The target was an RCK N-terminal domain-containing protein from Bacteroidota, or possibly one domain of it: MKKFEILLVVKSTAPVIEKLKNHNNINIHLANDEEQAIDQMSARNIDIIVYEGSADFSLRNKLKSLKTILRPDAEIVEYDERNLNALPDDLKMAMEKINSKYDGMPKFFEGPELD

The starting binder was a 124-residue nanobody (VHH): QVQLQESGGGLVQAGDSLRLSCAASGRTNNILTMGWFRQAPGKEREFVAGISLYDGNTHYADFVKGRFTISRDNVKNTVYLQMNSLKPEDTAVYYCAAAAYYPISESAEEYDYWGQGTQVTVSS

Co-folded model of the target and the binder:
């Protein structure tokens, strides 16, 4: 089925990608700052925005505002680098929330070709 | 902004080798993947090889059949394509591409930055 497009807004990339790289239902897009996050959200269909929870308050608020403007249907997931093992479950919850939105939509534009 | 500069193209004979280089400069800190595409006259641009800057994994198009090797030098922000046993059908413009994307993709649409291309011509 369709893969989820994940935007990681992080300073340190390797631990997060290592947790996620063997999940075959996701594609990862990387941004190291606000400018790169704007570029990716503008150019790509982003389903979930992931950022580190100890990021300064200003960056977190800016990301929430950018999501509302550029990708209003995207979900936000905040992770804690000291408890990175929780991230896969938090992503699963976000995916389920996105999927439940589509369960309420008419199937005729997403549905089977023939009836 | 990321700039990609290819070098190493040229005219060679069938059976010869060439090594292409692609140097990345600018804001490269979010680049996860670099790769090579090629485009022959009258054909669509096609994937050749890719390398993850995150873990060093490589991926090759089926037509490569072990003749080409992609490698990297993270200190120089440079990716290489070693092309051995060249054939006339390898004649094309070779483009370097880079993406803030993982895993490695064969789809050109996933690459954010492109070089100007370098001509490789293989005569029989």
């Amino acid at each position: 089925m369709k893969k989820f497009e994940i935007l990681l807004v992080v300073k340190s990339t390797a631990p997060v990608i290592e947790k996620l790289k063997n999940h075959n239902n996701i594609n990862i897009h990387l941004a190291n700052d606000e400018e790169q996050a704007i570029d990716q959200m503008s150019a790509r269909n982003i389903d979930i925005i992931v950022y580190e929870g100890s990021a300064d308050f200003s960056l977190r608020n800016k990301l929430k505002s950018l999501k509302t403007i550029l990708r209003p249907d995207a979900e936000i997931v905040e992770y804690d680098e000291r408890n990175l093992n929780a991230l896969p479950d938090d992503l699963k919850m976000a995916m389920e929330k996105i999927n439940s939105k589509y369960d309420g939509m008419p199937k005729f534009f997403e549905g089977p070709e023939l009836d | 902004q990321v700039q990609l500069q290819e070098s190493g193209g040229g005219l060679v004979q069938a059976g010869d080798s060439l090594r292409l280089s692609c140097a990345a400069s600018g804001r490269t800190n979010n680049i996860l993947t670099m790769g090579w595409f090629r485009q022959a006259p009258g054909k669509e641009r096609e994937f050749v090889a890719g390398i993850s800057l995150y873990d060093g994994n490589t991926h090759y198009a089926d037509f490569v059949k072990g003749r080409f090797t992609i490698s990297r030098d993270n200190v120089k922000n440079t990716v290489y394509l070693q092309m051995n046993s060249l054939k006339p059908e390898d004649t094309a413009v070779y483009y370097c591409a880079a993406a803030a994307y993982y895993p490695i993709s064969e789809s050109a649409e996933e690459y954010d930055y492109w070089g100007q291309g370098t001509q490789v011509t293989v005569s029989s």

The site centred on the target strand Ile26–Ala31, whose Ile28 and Leu30 formed backbone hydrogen bonds with binder Tyr102 and Ala100 in CDR3. CDR1 engaged target Leu30, Asn32, Asp33, Glu35 and Gln36, while CDR2 lay against the helix bearing target Ala14, Ile17 and Glu18. Binder Asp112 formed a salt bridge with target Arg44. Numbering is sequential along each chain and follows no antibody scheme. All structures and binding changes were computational predictions rather than measurements.

The first candidate, p.Pro103Gln, greatly underperformed the starting design in silico. Binder Pro103, in CDR3, had only grazed target Ile26 and Asn27, and the variant could not be placed reliably. Such light contact did not explain the loss, although proline might have helped shape the loop.

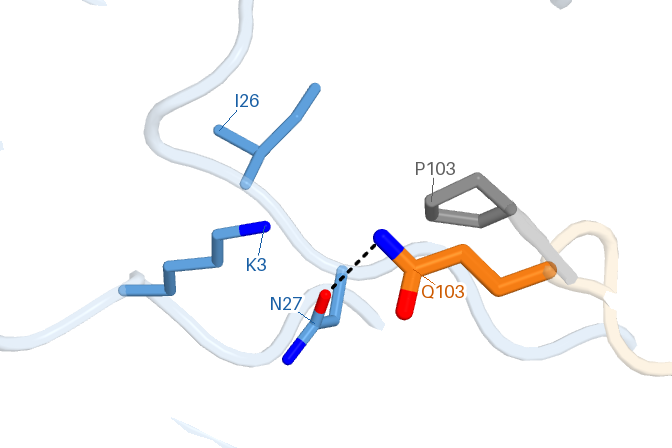
Substitution p.Pro103Gln, with the old side chain in gray, the new one in orange, and target Lys3, Ile26 and Asn27 in blue. These views use one predicted model apiece and draw its polar contacts as dashes; only those that persist from model to model count as bonds in the text.

With p.Ala99Ser, predicted affinity decreased. Neither side chain at this CDR3 position touched the target consistently, and the added packing of binder Ala100 against target Leu30 did not account for the decline.

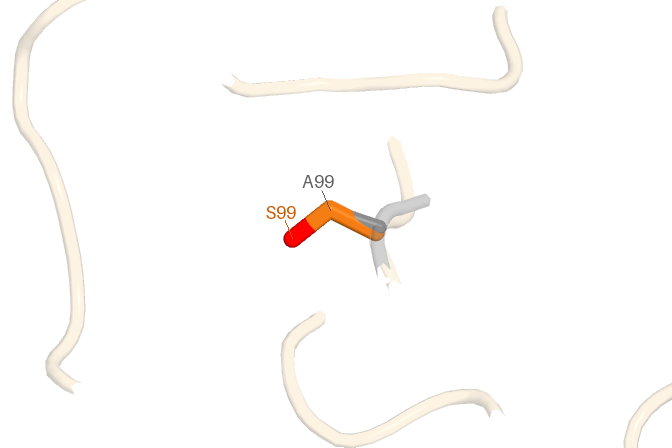
Substitution p.Ala99Ser, with no target residue near enough to be drawn.

Computed binding went down with p.Asn30Pro. In CDR1, binder Asn30 had hydrogen-bonded to target Gln36 and the Leu30 backbone, and through its own backbone to target Asn32. Proline, which has no hydrogen-bond donor, merely packed against these residues. Binder Arg27 also lost its salt bridge to target Glu35.

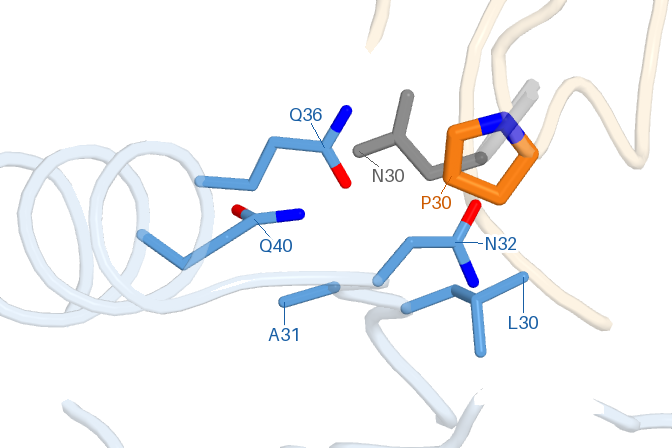
Substitution p.Asn30Pro beside target Leu30, Asn32 and Gln36.

The p.Tyr54Val candidate left predicted affinity about the same and was not retained. The CDR2 tyrosine had covered target Ala14, Ile17 and Glu18, hydrogen-bonding to Ala14 and Glu18, whereas valine touched only Ile17. That hydrophobic contact may have sufficed, or a new salt bridge from binder Glu110 to target Arg44 may have compensated.

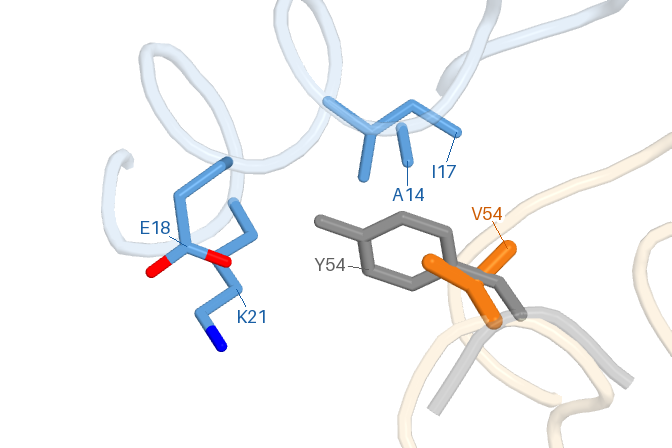
Substitution p.Tyr54Val beside target Ala14, Ile17, Glu18 and Lys21.

For p.Asn30Leu, predicted affinity was much lower, and no dependable complex emerged. Leucine resembles asparagine in size but cannot reproduce its side-chain hydrogen bonds to target Leu30 and Gln36. Together with the proline result, this suggested that the polar amide mattered.

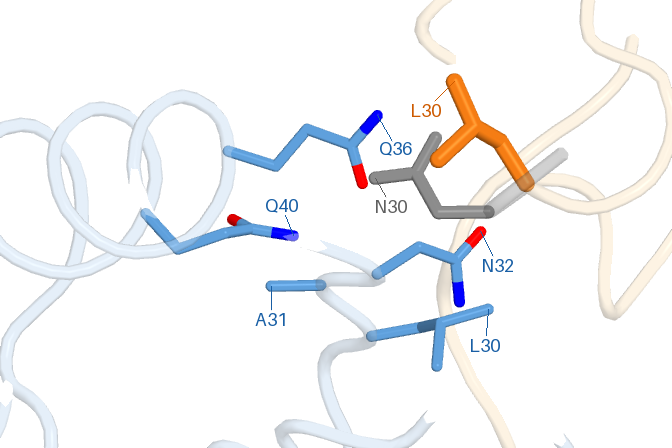
Substitution p.Asn30Leu beside target Leu30, Asn32 and Gln36.

The p.Tyr101Leu candidate outperformed the starting design in silico and became the best design so far. The CDR3 tyrosine had hydrogen-bonded to target Asn27 and rested against Asn27 and His29. Leucine kept only the Asn27 packing, while neighbouring binder Ala100 gained contact with target Leu30 and CDR1 lost some packing. The smaller hydrophobic side chain may have let CDR3 settle better along the strand.

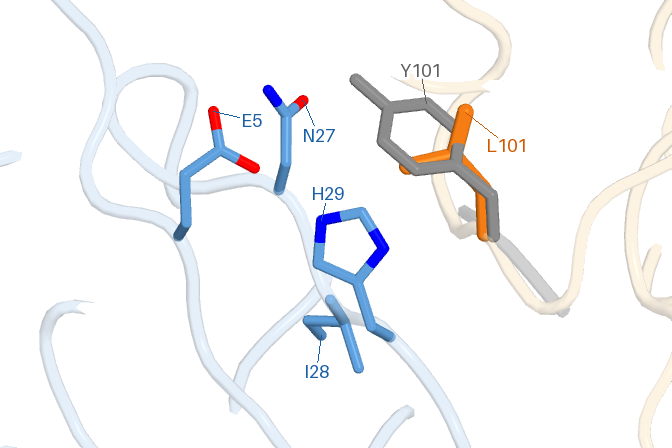
Substitution p.Tyr101Leu beside target Asn27, Ile28 and His29.

On this Leu101 background, p.Pro103Asp sent computed binding sharply down. Proline had lightly touched target Lys3, Ile26 and Asn27, but the aspartate variant had no trustworthy placement. A negative charge was apparently no replacement for the ring, despite the nearby lysine.

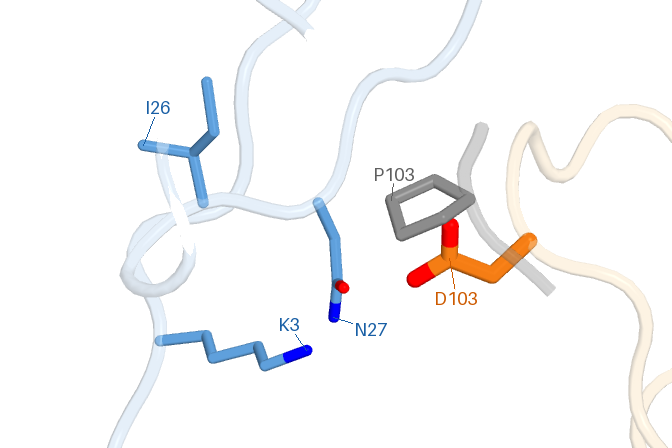
Substitution p.Pro103Asp beside target Lys3, Ile26 and Asn27.

Predicted affinity decreased greatly with p.Leu101Tyr/p.Pro103Lys. The pair undid the favourable leucine against target Asn27 and introduced a positive charge where proline had approached target Lys3. Both could have contributed, but the complex was too uncertain to interpret.

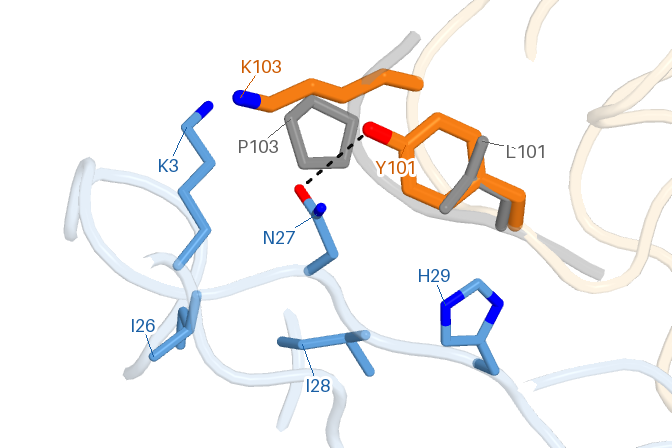
Substitutions p.Leu101Tyr/p.Pro103Lys beside target Lys3, Asn27 and His29.

The p.Pro103Tyr candidate underperformed in silico by a wide margin, and its position on the target was unresolved. A bulky aromatic group may have fitted poorly where proline had just brushed target Lys3, Ile26 and Asn27.

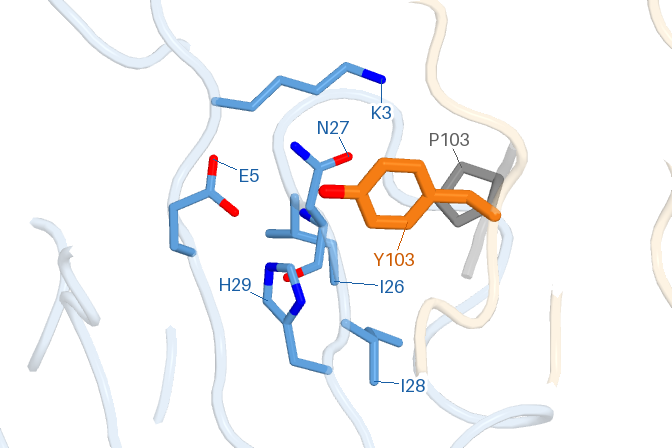
Substitution p.Pro103Tyr, laid onto the earlier design's pose, beside target Lys3, Ile26 and Asn27.

With p.Leu101Ala/p.Tyr102Val, predicted affinity was lower than for the best design so far. Binder Val102 preserved the backbone bond and packing with target Ile28 but lacked the tyrosine's reach to Ile17 and Lys21. Binder Ala101 touched target His29 instead of Asn27. Reduced side-chain coverage was a plausible cause, though neither substitution was tested alone.

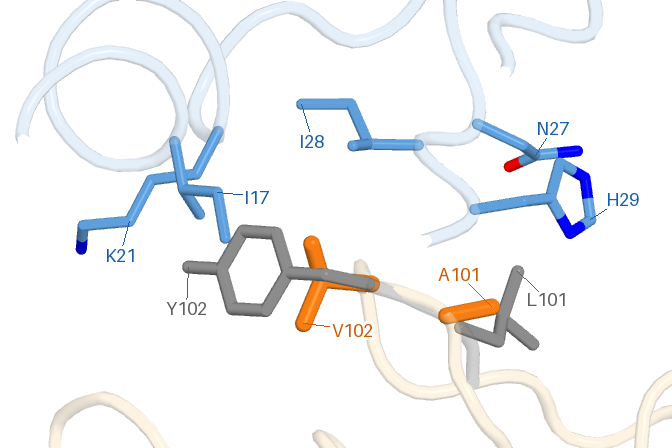
Substitutions p.Leu101Ala/p.Tyr102Val beside target Ile17, Lys21, Asn27, Ile28 and His29.

Computed binding was essentially unchanged by p.Asn29Thr, which was not carried forward. Threonine maintained this CDR1 position's hydrogen bond to target Asn32 but dropped the one to Gln36, suggesting that the latter was dispensable.

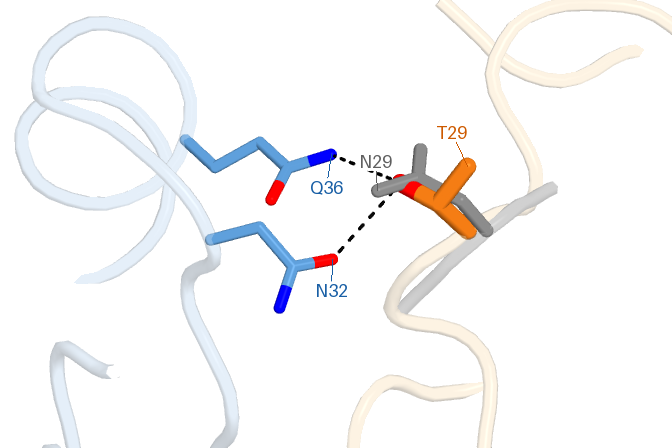
Substitution p.Asn29Thr beside target Asn32 and Gln36.

Introducing p.Leu32Glu into CDR1 decreased predicted affinity. Both side chains packed against target Leu30, but glutamate brought a charge to a nonpolar surface, probably at a cost in desolvation. A new bond from the binder Ala100 backbone to target Gln40 did not offset the loss.

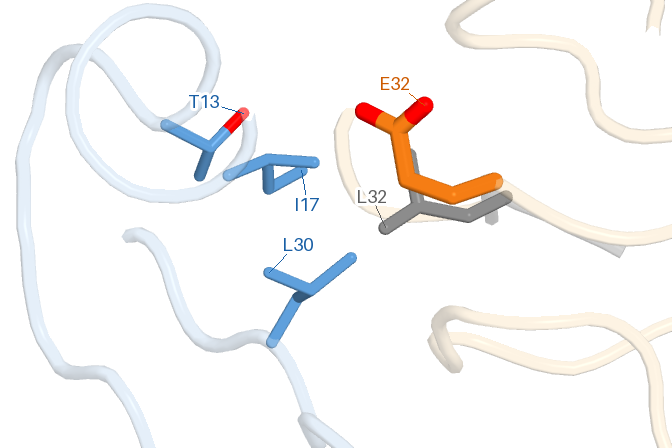
Substitution p.Leu32Glu beside target Thr13, Ile17 and Leu30.

The p.Ala100Ser/p.Pro103Lys candidate underperformed in silico. Binder Ser100 kept the backbone bond to target Leu30 but exchanged packing there for a hydrogen bond to target Gln40. Binder Lys103 sat close to target Lys3, so charge repulsion, lost packing or both may have been responsible.

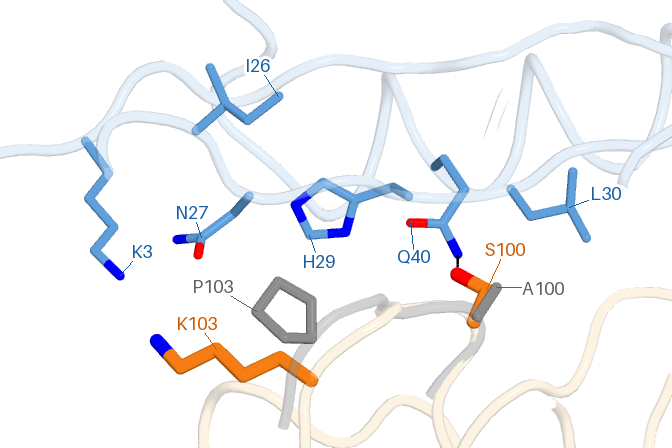
Substitutions p.Ala100Ser/p.Pro103Lys beside target Lys3, Leu30 and Gln40.

With p.Ala100Leu, computed binding went down steeply. Leucine retained alanine's backbone bond and packing with target Leu30, but CDR1 contacts shifted. Binder Asn30 lost its bond to the target Leu30 backbone and its packing against Gln36, and took over from binder Asn29 in bonding to target Asn32. The larger side chain appeared to crowd this polar network.

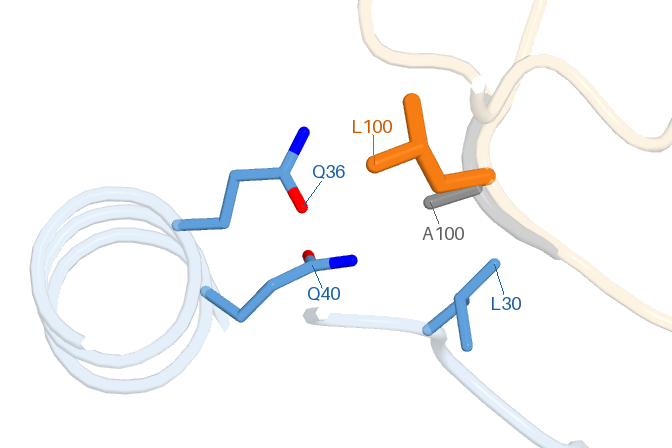
Substitution p.Ala100Leu beside target Leu30, Gln36 and Gln40.

For p.Leu101Lys/p.Glu110Phe, predicted affinity was far lower. Binder Lys101 left target Asn27 for His29 and the similarly charged Arg44. Further along CDR3, Glu110 had hydrogen-bonded to target His29 and, through its backbone, to Arg44, whereas phenylalanine made no lasting contact. Repulsion and lost bonds could both have contributed.

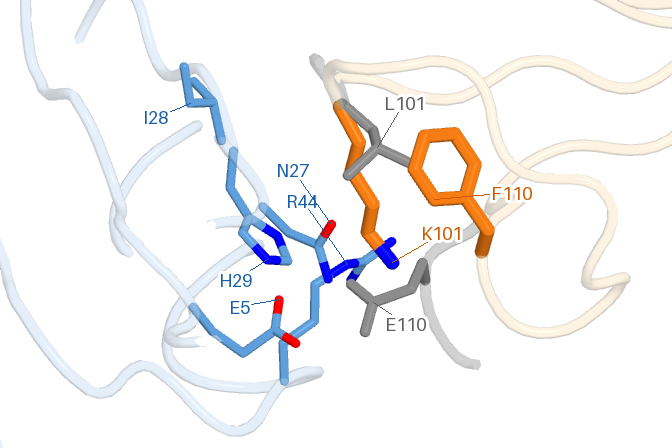
Substitutions p.Leu101Lys/p.Glu110Phe beside target Glu5, Asn27, His29 and Arg44.

The charge reversal p.Glu110Lys greatly decreased predicted affinity and yielded no reliable complex. Binder Glu110 had lain near the like-charged target Glu5, but its interactions with target His29 and the positive Arg44 presumably mattered more than that repulsion.

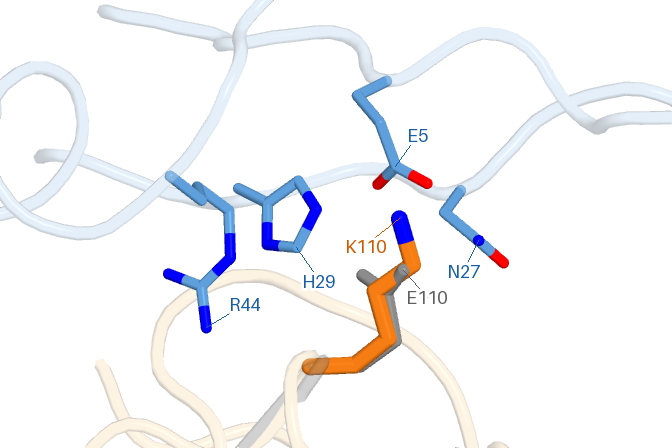
Substitution p.Glu110Lys, laid onto the earlier design's pose, beside target Glu5, His29 and Arg44.

With p.Pro103Gln/p.Ala108Glu, computed binding went up, and this candidate became the best design so far. Where proline had made only glancing contact, binder Gln103 hydrogen-bonded to the backbones of target Ile26 and Ile28 and packed against Asn27. An amide, being both donor and acceptor, suits an exposed strand edge. Binder Glu108, also in CDR3, made no persistent target contact, like the alanine before it. Because p.Pro103Gln alone had fared badly in the starting design, any benefit from it seemed to depend on Leu101, Glu108 or both.

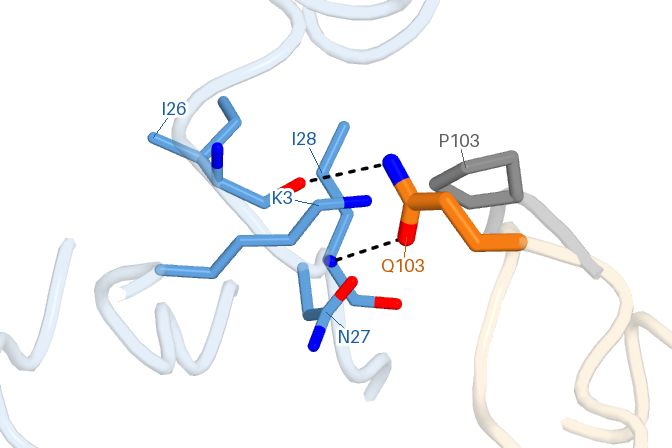
Substitution p.Pro103Gln beside target Lys3, Ile26, Asn27 and Ile28.

Built on that design, p.Tyr54Arg/p.Tyr111Phe markedly underperformed in silico. Binder Arg54 formed a salt bridge with target Glu18 but gave up the tyrosine's packing along the helix, and binder Leu32 also lost contact with target Ile17. Binder position 111 only skimmed target Arg44 before and after. Since Val54 had kept the Ile17 contact and been tolerated, lost hydrophobic packing was a likely cause, although Phe111 could not be excluded.

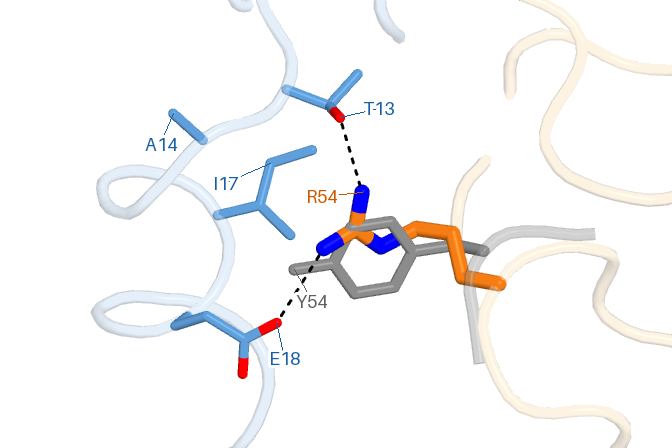
Substitution p.Tyr54Arg beside target Thr13, Ala14, Ile17 and Glu18.

Predicted affinity was much lower with p.Leu101Asn. In the best design so far, leucine had packed against target Asn27 and His29, whereas the asparagine variant could not be positioned with confidence. Their similar sizes suggested that nonpolar character was important here.

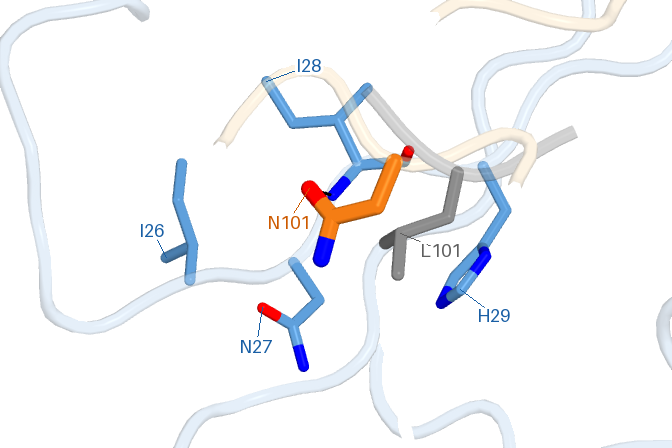
Substitution p.Leu101Asn beside target Ile26, Asn27, Ile28 and His29.

The best design overall carried p.Tyr101Leu/p.Pro103Gln/p.Ala108Glu, had a confidently modelled interface and far outperformed the starting design in silico: QVQLQESGGGLVQAGDSLRLSCAASGRTNNILTMGWFRQAPGKEREFVAGISLYDGNTHYADFVKGRFTISRDNVKNTVYLQMNSLKPEDTAVYYCAAAALYQISESEEEYDYWGQGTQVTVSS

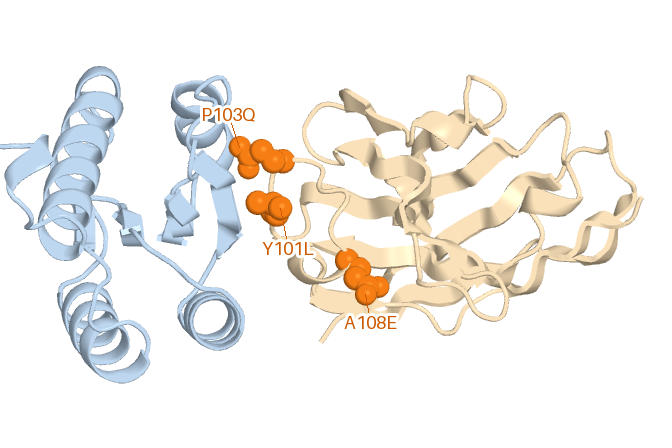
The final complex, with the target in pale blue, the binder in pale orange and side chains that differ from the start as orange spheres.

Overall, the predictions favoured a binder whose CDR3 paired with the backbone of target Ile28 and Leu30. This arrangement was best served by a small alanine at binder position 100, a medium-sized nonpolar leucine at 101, and probably a large aromatic residue at 102 to reach target Ile17 and Lys21. Binder Gln103 extended the hydrogen bonding along the strand, but was favoured only alongside Leu101 and Glu108. Every other candidate that replaced Pro103 had lower predicted affinity.

Around this core, the predictions favoured an amide at binder position 30, hydrophobic side chains at 32 and 54 to cover target Leu30 and Ile17, and glutamate at binder position 110. Binder position 29 accepted either asparagine or threonine. Salt bridges from binder Arg27 to target Asp33 and Glu35, and from binder Asp112 to target Arg44, were present in the final design but were not tested directly. The changes to avoid were bulk at binder position 100, loss of hydrogen bonding at 30, a negative charge at 32 and a small polar residue at 101. Candidates that placed lysine near target Lys3 or Arg44 were also consistently disfavoured.